Engineer: An aspartate juts from a helix on the target, with binder side chains gathered around it. The target is a YbaK/aminoacyl-tRNA synthetase-associated domain-containing protein from unclassified Verrucomicrobiota.

Target sequence: MTCLERIEQYLKQQGVRYEVLHHARAFTAQRVAQAEHIPGKMQVKVVILRSGDQFCMAVLPAVAHVDVAAFSKVVGKPCKLATETEFKDLFPDSEIGAMPPLGSFYMLPIYADDLLEEDDQIAMQAGTHTESVRIAWDDYLRLERPTLAQISHRAYA

Starting minibinder, 89 residues: SGPLTDPVERELFLELLDLIERMGQIQRNGGDQGEYQRLFARVEQLAQQYAAHARRNNRPVAIDALRRMFERKAPEHPGLLELIRKYLQ

The predicted pose of the binder on its target:
């Protein structure tokens, strides 16, 4: 089962409306948004952090960058960016950098940047660098129940 | 910080999302209008509690967040516009 097929099965079982977006191959979330012709703030990117042996999923707008210090304060312990070698085996159904923001698939806690609350919908990568899925932000919140906080750098940080 | 970083606001917000989804399932599946109205009454109770808590703690960001959520749900549930007027201005 591909990552996209798994996502579709999950959303259908939950009664969530969604749209699959097929786009030209792109290797950054901002370039994915450009290829989809959507605002970069609507495209989500996934960053994996760790605290000791525990991995966490940071979910933020493609146009933003994770603030590791702010993230650590929210988690309540020191965190650092995980390397690809450290996390690659957590996501066997996804190309590196194309992981969906679905902590429930991978048994990972999710911390989502509160800038995402400005969006009615979000677009998430679906396991490949050519496929994304768009859903309502409210459906994402209801299904994945992320901790919402300021975890990205802001202009005056 | 953001509106759902407060534990009380987070729990109420997520419960409100669940209640509104249940209301939507009733409308889409042709369910009992009495159940819809009971769920709506519960939504009003929780919206009032949420707004009261947010105001006691001087958190206008939390008011804005629930208002935007109700605005997104209002096309399917027009009664939410009245709750915005009553509690989320």
């Amino acid at each position: 089962m591909t990552c996209l097929e798994r996502i579709e099965q999950y959303l259908k079982q939950q009664g969530v409306r969604y749209e699959v977006l097929h786009h030209a191959r792109a290797f950054t979330a901002q370039r994915v948004a450009q290829a989809e012709h959507i605002p970069g703030k609507m495209q989500v990117k996934v960053v994996i952090l760790r605290s000791g042996d525990q991995f966490c999923m940071a979910v933020l707008p493609a146009v933003a960058h994770v603030d590791v210090a702010a993230f650590s304060k929210v988690v309540g312990k020191p965190c650092k960016l995980a390397t690809e070698t450290e996390f690659k085996d957590l996501f066997p159904d996804s190309e590196i950098g194309a992981m969906p923001p679905l902590g429930s698939f991978y048994m990972l806690p999710i911390y989502a940047d509160d800038l995402l609350e400005e969006d009615d919908q979000i677009a998430m990568q679906a396991g490949t660098h050519t496929e994304s899925v768009r859903i309502a932000w409210d459906d994402y919140l209801r299904l994945e129940r992320p901790t919402l906080a300021q975890i990205s750098h802001r202009a005056y940080a | 910080s953001g509106p759902l970083t407060d534990p009380v606001e987070r729990e109420l917000f997520l419960e409100l999302l669940d209640l509104i989804e249940r209301m939507g399932q009733i409308q889409r599946n042709g369910g009992d209008q009495g159940e819809y109205q009971r769920l709506f009454a519960r939504v009003e109770q929780l919206a009032q509690q949420y707004a009261a808590h947010a105001r006691r703690n001087n958190r206008p960001v939390a008011i804005d967040a629930l208002r935007r959520m109700f605005e997104r749900k209002a096309p399917e549930h027009p009664g939410l516009l009245e709750l915005i007027r009553k509690y989320l201005q």

Analyst: That is the target's Asp138, facing binder helices 1 and 3. Every structure and binding outcome here is computed rather than measured.

Engineer: In helix 1, Phe13 grazes target Leu141, Leu14 rests on Leu141 and Arg145, and Glu21 lies against Arg142 near the like-charged Asp139. In helix 3, Lys73 leans on target Asp138. Which direction does binding move with F13R+L14Y+E21D+K73Q?

Analyst: Sharply upward, in the prediction, so this becomes the parent sequence. Arg13 forms a salt bridge with target Glu117, as does binder Arg72. Tyr14 hydrogen-bonds to the target's Pro146 backbone, Asp21 pairs with Arg142, and Gln73 hydrogen-bonds to Asp138. Better charge matching probably helps, though no single change can take the credit.

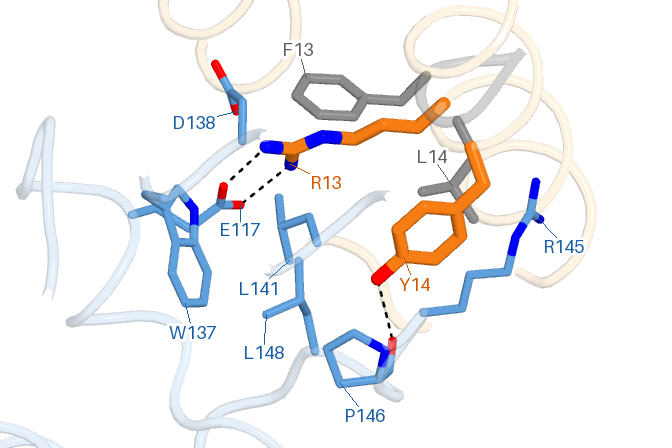
L14Y and F13R near target Glu117, Leu141, Arg145 and Pro146, with old side chains gray, new ones orange and target residues blue. In every panel, a dashed line is a polar contact in that particular model; some don't hold up in repeat predictions, and the text doesn't count them.

Engineer: Binder Leu17, in helix 1, sits against target Asp138, Leu141 and Arg142, while Asp21 pairs with Arg142. Does L17F+D21T disrupt association?

Analyst: Yes, severe disruption is predicted, with no reliable placement of the binder. A bulky ring may crowd the site, and threonine lacks the charge for a salt bridge.

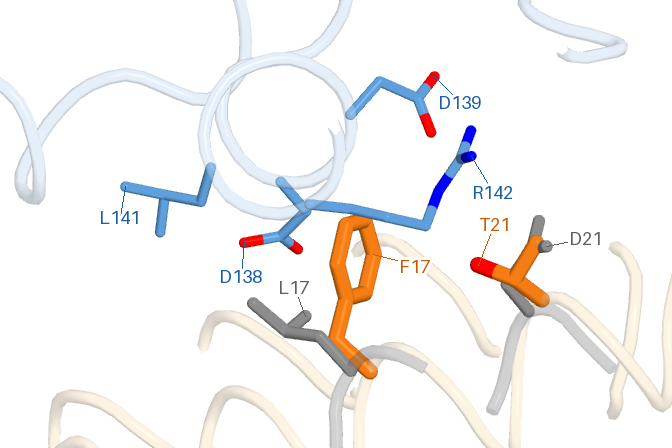
L17F and D21T beside target Asp138, Asp139, Leu141 and Arg142.

Engineer: Binder Arg72 bridges target Glu117 and Asp138 and bonds to the Glu117 backbone. Would D21E+R72K, which also alters Arg142's partner, hurt how the binder sticks?

Analyst: Yes, it's predicted to hurt badly. Glu21 loses the salt bridge and sits near target Asp139, while Lys72 only brushes the acidic patch. Both charges are preserved, so length and shape seem to matter.

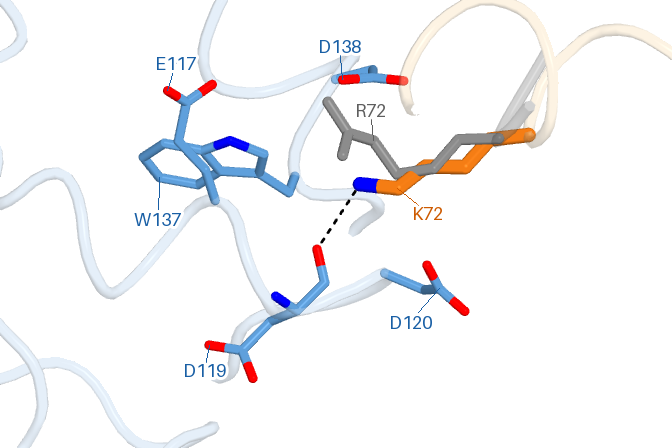
R72K among target Glu117, Asp119, Asp120, Trp137 and Asp138.

Engineer: Binder Tyr14 covers target Leu141 and Arg145 and bonds to the Pro146 backbone. Which way does binding go with Y14F?

Analyst: Upward, as modelled, and the parent sequence takes on Phe14. The hydrogen bond goes, the packing stays, and binder Arg28 now touches target Arg17. Perhaps the hydroxyl's bond doesn't repay the cost of shedding water.

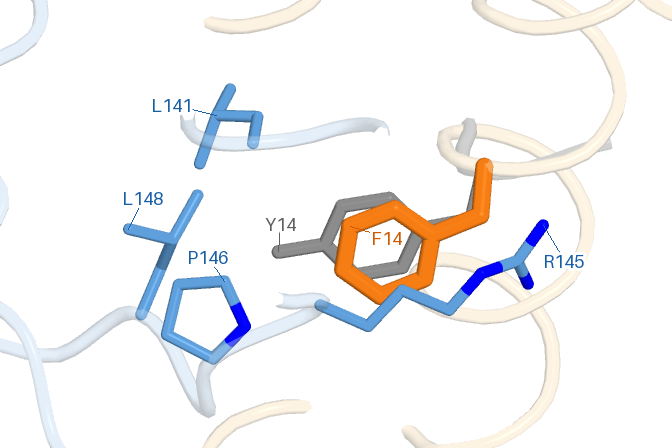
Y14F beside target Leu141, Arg145, Pro146 and Leu148.

Engineer: Asp18 in helix 1 pairs with target Arg145, and Gln73 bonds to Asp138. Does D18E+Q73H disrupt association?

Analyst: Yes, heavily, by the prediction. His73 keeps the hydrogen bond, but Glu18 shifts to target Arg142, leaving Arg145 to binder Glu11. Arg72 also loses its backbone bond. The longer acid may fit poorly, though histidine could share the blame.

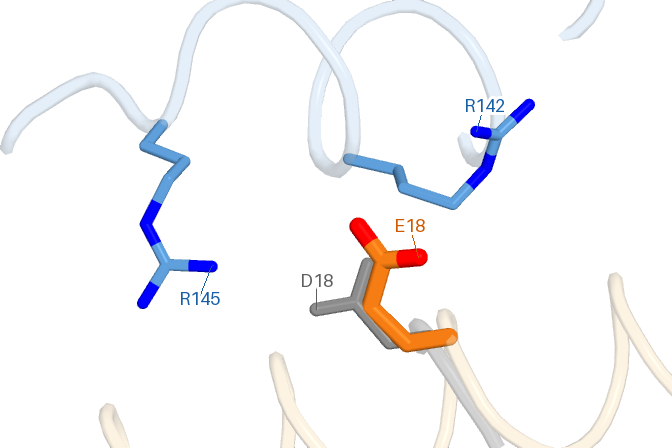
D18E near target Arg142 and Arg145.

Engineer: Phe14 rests on target Leu141 and Arg145, and Arg28, further along helix 1, touches target Arg17 despite their like charges. Would F14H+R28K hurt?

Analyst: Yes, it's expected to hurt greatly, and no trustworthy pose emerges. A polar ring may suit the greasy Leu141 surface poorly, but lysine's part can't be separated out.

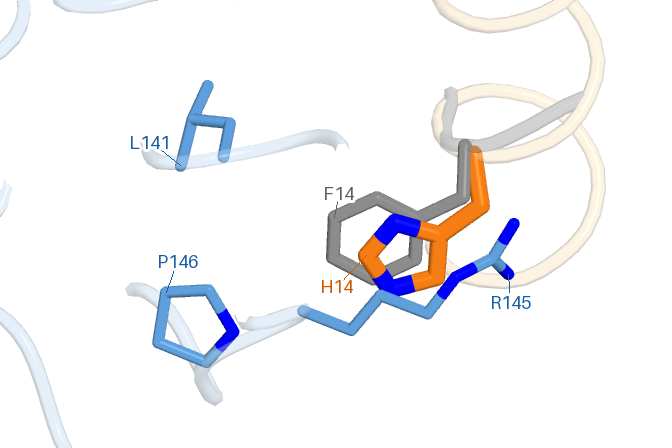
F14H overlaid on the parent pose, by target Leu141, Arg145 and Pro146.

Engineer: Where does binding move with L17I alone, at the leucine touching target Asp138, Leu141 and Arg142?

Analyst: Steeply downward, the prediction says. Ile17 keeps Leu141 and Arg142 but loses Asp138. Isoleucine is the same size but branches closer to the backbone, which suggests that shape matters here.

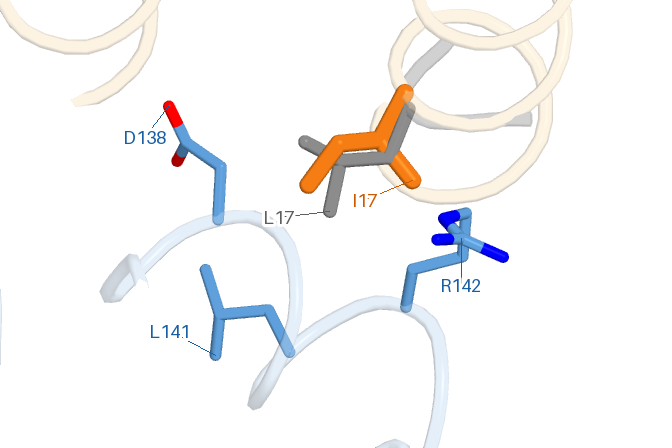
L17I against target Asp138, Leu141 and Arg142.

Engineer: Gln25 in helix 1 skims target Gly15, Leu17 sits by Leu141, Arg72 holds Glu117 and Asp138, and Gln73 bonds to Asp138. Does L17M+Q25K+R72Y+Q73H disrupt association?

Analyst: Yes, the computed loss is large, with no dependable pose. Reworking so much of Asp138's surroundings at once may be the cause.

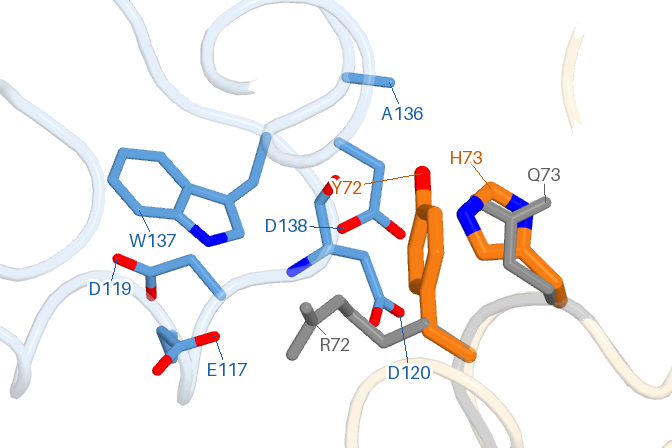
R72Y and Q73H overlaid on the parent pose, near target Glu117, Trp137 and Asp138.

Engineer: Would R72Y by itself hurt, replacing the arginine that bridges target Glu117 and Asp138?

Analyst: No, likely no real effect on predicted binding, and the parent sequence stays. However, the binder docks differently, with Tyr72 bonding to target Arg6 and lying against Tyr10, Ser104 and Phe105. That doesn't show that tyrosine suits the acidic patch.

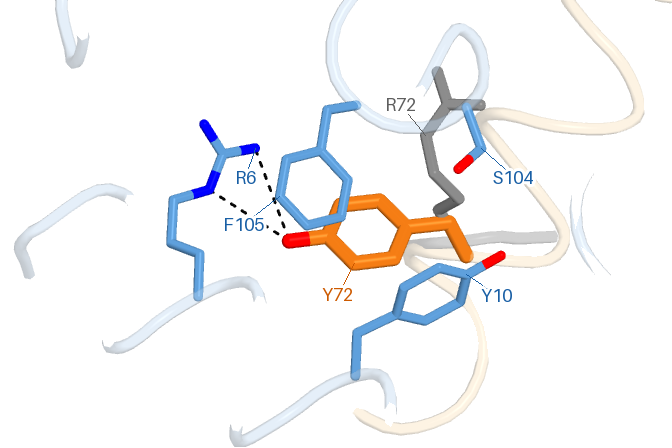
R72Y near target Arg6, Tyr10, Ser104 and Phe105, with the old binder overlaid on the new pose.

Engineer: And which direction does binding take with R72K alone, at that same bridging arginine?

Analyst: Far downward, as computed. Lys72 pairs with target Asp138 and touches Asp120 but loses Glu117, and binder Arg10 and Gln73 lose their hydrogen bonds. Arginine's broad guanidinium group can probably span partners that a single amine cannot.

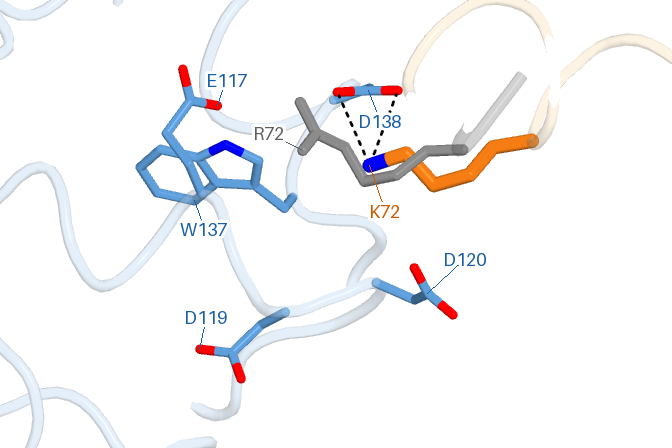
R72K beside target Glu117, Asp120 and Asp138.

Engineer: Thr5, in the binder's opening loop, bonds to the target's Leu148 backbone, and Leu17 meets Asp138, Leu141 and Arg142. Does T5F+L17H disrupt association?

Analyst: Yes, it's predicted to suffer badly, and the placement is uncertain. Phenylalanine has no hydroxyl to bond with, and histidine puts a polar ring where leucine fits. Either could be responsible.

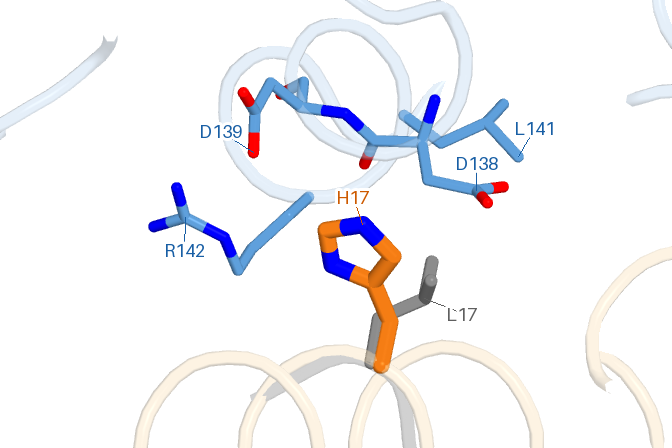
L17H overlaid on the parent pose, among target Asp138, Asp139, Leu141 and Arg142.

Engineer: Pro3 in that loop touches target Val74, Arg13 pairs with Glu117, Phe14 covers Leu141 and Arg145, and Asp18 pairs with Arg145. Would P3N+R13L+F14Y+D18G hurt?

Analyst: Yes, it should hurt considerably, going by the prediction. Asn3 and Gly18 only graze the target, Leu13 has no lasting contact, and Tyr14 regains its backbone bond. Binder Arg68 picks up target Glu117, apparently too little to offset the lost salt bridges and the return to tyrosine.

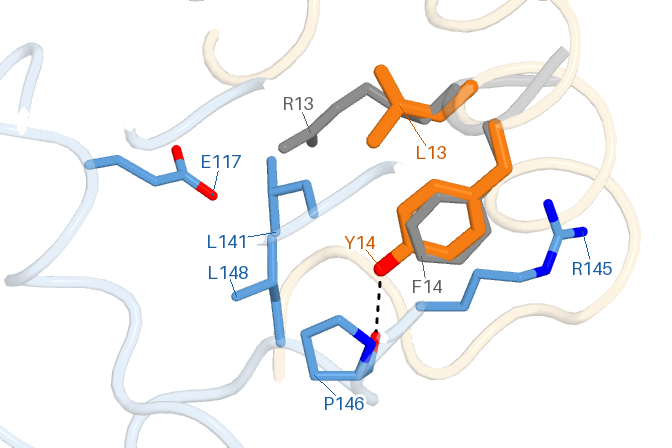
F14Y and R13L near target Glu117, Leu141, Arg145 and Pro146.

Engineer: Arg10 in helix 1 bonds to the target's Arg145 backbone. Which way does binding move with R10K?

Analyst: Nowhere; predicted binding stays about flat, so the parent sequence keeps Arg10. Lys10 bonds to target Thr147, and binder Leu4 gains a backbone hydrogen bond with Leu148, while Phe14 slips off Leu141. These may cancel out.

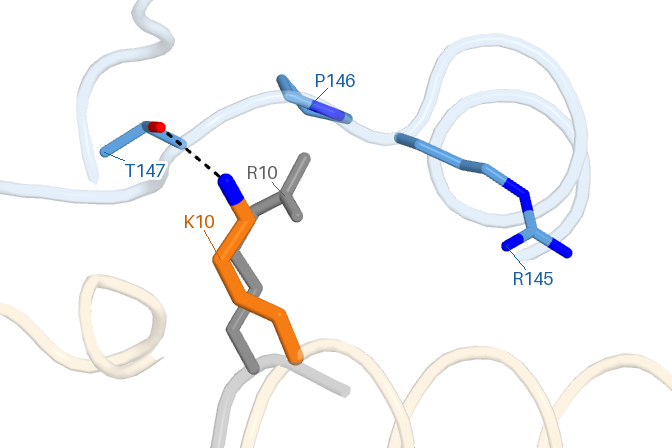
R10K by target Arg145, Pro146 and Thr147.

Engineer: Neither Leu16 in helix 1 nor His77 in a binder loop touches the target consistently. Does L16Q+H77N disrupt association?

Analyst: No, it's predicted to promote association, and both changes join the parent sequence. Neither new residue makes steady contact either, so the contacts don't explain the gain.

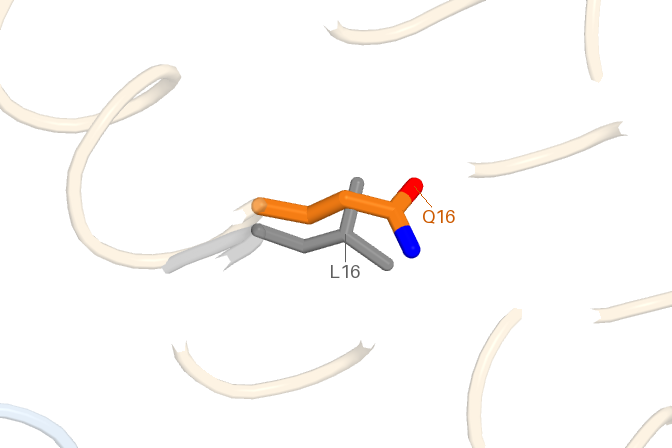
L16Q, with no target residue close enough to draw.

Engineer: Leu4 in the opening loop rests on target Leu148, and Arg72 bridges Glu117 and Asp138. Would L4I+R72E hurt?

Analyst: Yes, it's predicted to hurt severely, leaving no credible pose. Glutamate is probably repelled by the acidic patch, though isoleucine's share is unknown.

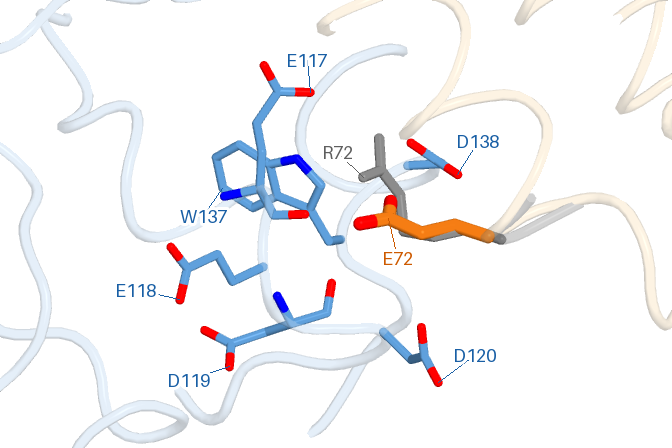
R72E overlaid on the parent pose, facing target Glu117, Asp119, Asp120 and Asp138.

Engineer: Which candidate comes out best?

Analyst: The one carrying F13R+L14F+L16Q+E21D+K73Q+H77N relative to the start. Its predicted binding is far better, and its interface is modelled with confidence.

Final sequence: SGPLTDPVERELRFEQLDLIDRMGQIQRNGGDQGEYQRLFARVEQLAQQYAAHARRNNRPVAIDALRRMFERQAPENPGLLELIRKYLQ

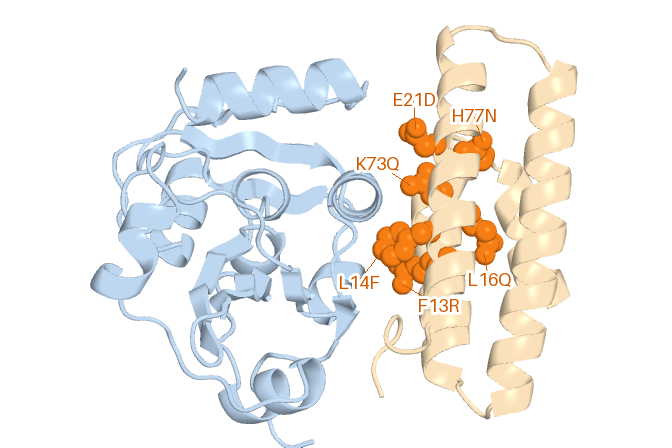
The whole final complex, target pale blue and binder pale orange, with side chains that differ from the start as orange spheres.

Engineer: What does this target want from a binder?

Analyst: The predictions favor a nonpolar center flanked by matched charges. Binder Phe14 and Leu17 cover target Leu141, with phenylalanine preferred to tyrosine and leucine to isoleucine. On one side, binder Arg13 and Arg72 meet target Glu117, while Arg72 and Gln73 hold Asp138. On the other, the short acids Asp18 and Asp21 pair with target Arg145 and Arg142, though neither is tested alone. At the edges, binder Leu4 rests on target Leu148, binder Glu76 pairs with target Arg17, and position 10 accepts arginine or lysine.

They disfavor lysine at 72 and, less certainly because other changes come along, an acid at 72, histidine at 14, rings at 17 and longer acids at 18 or 21. Keeping a side chain's charge or size is often not enough here.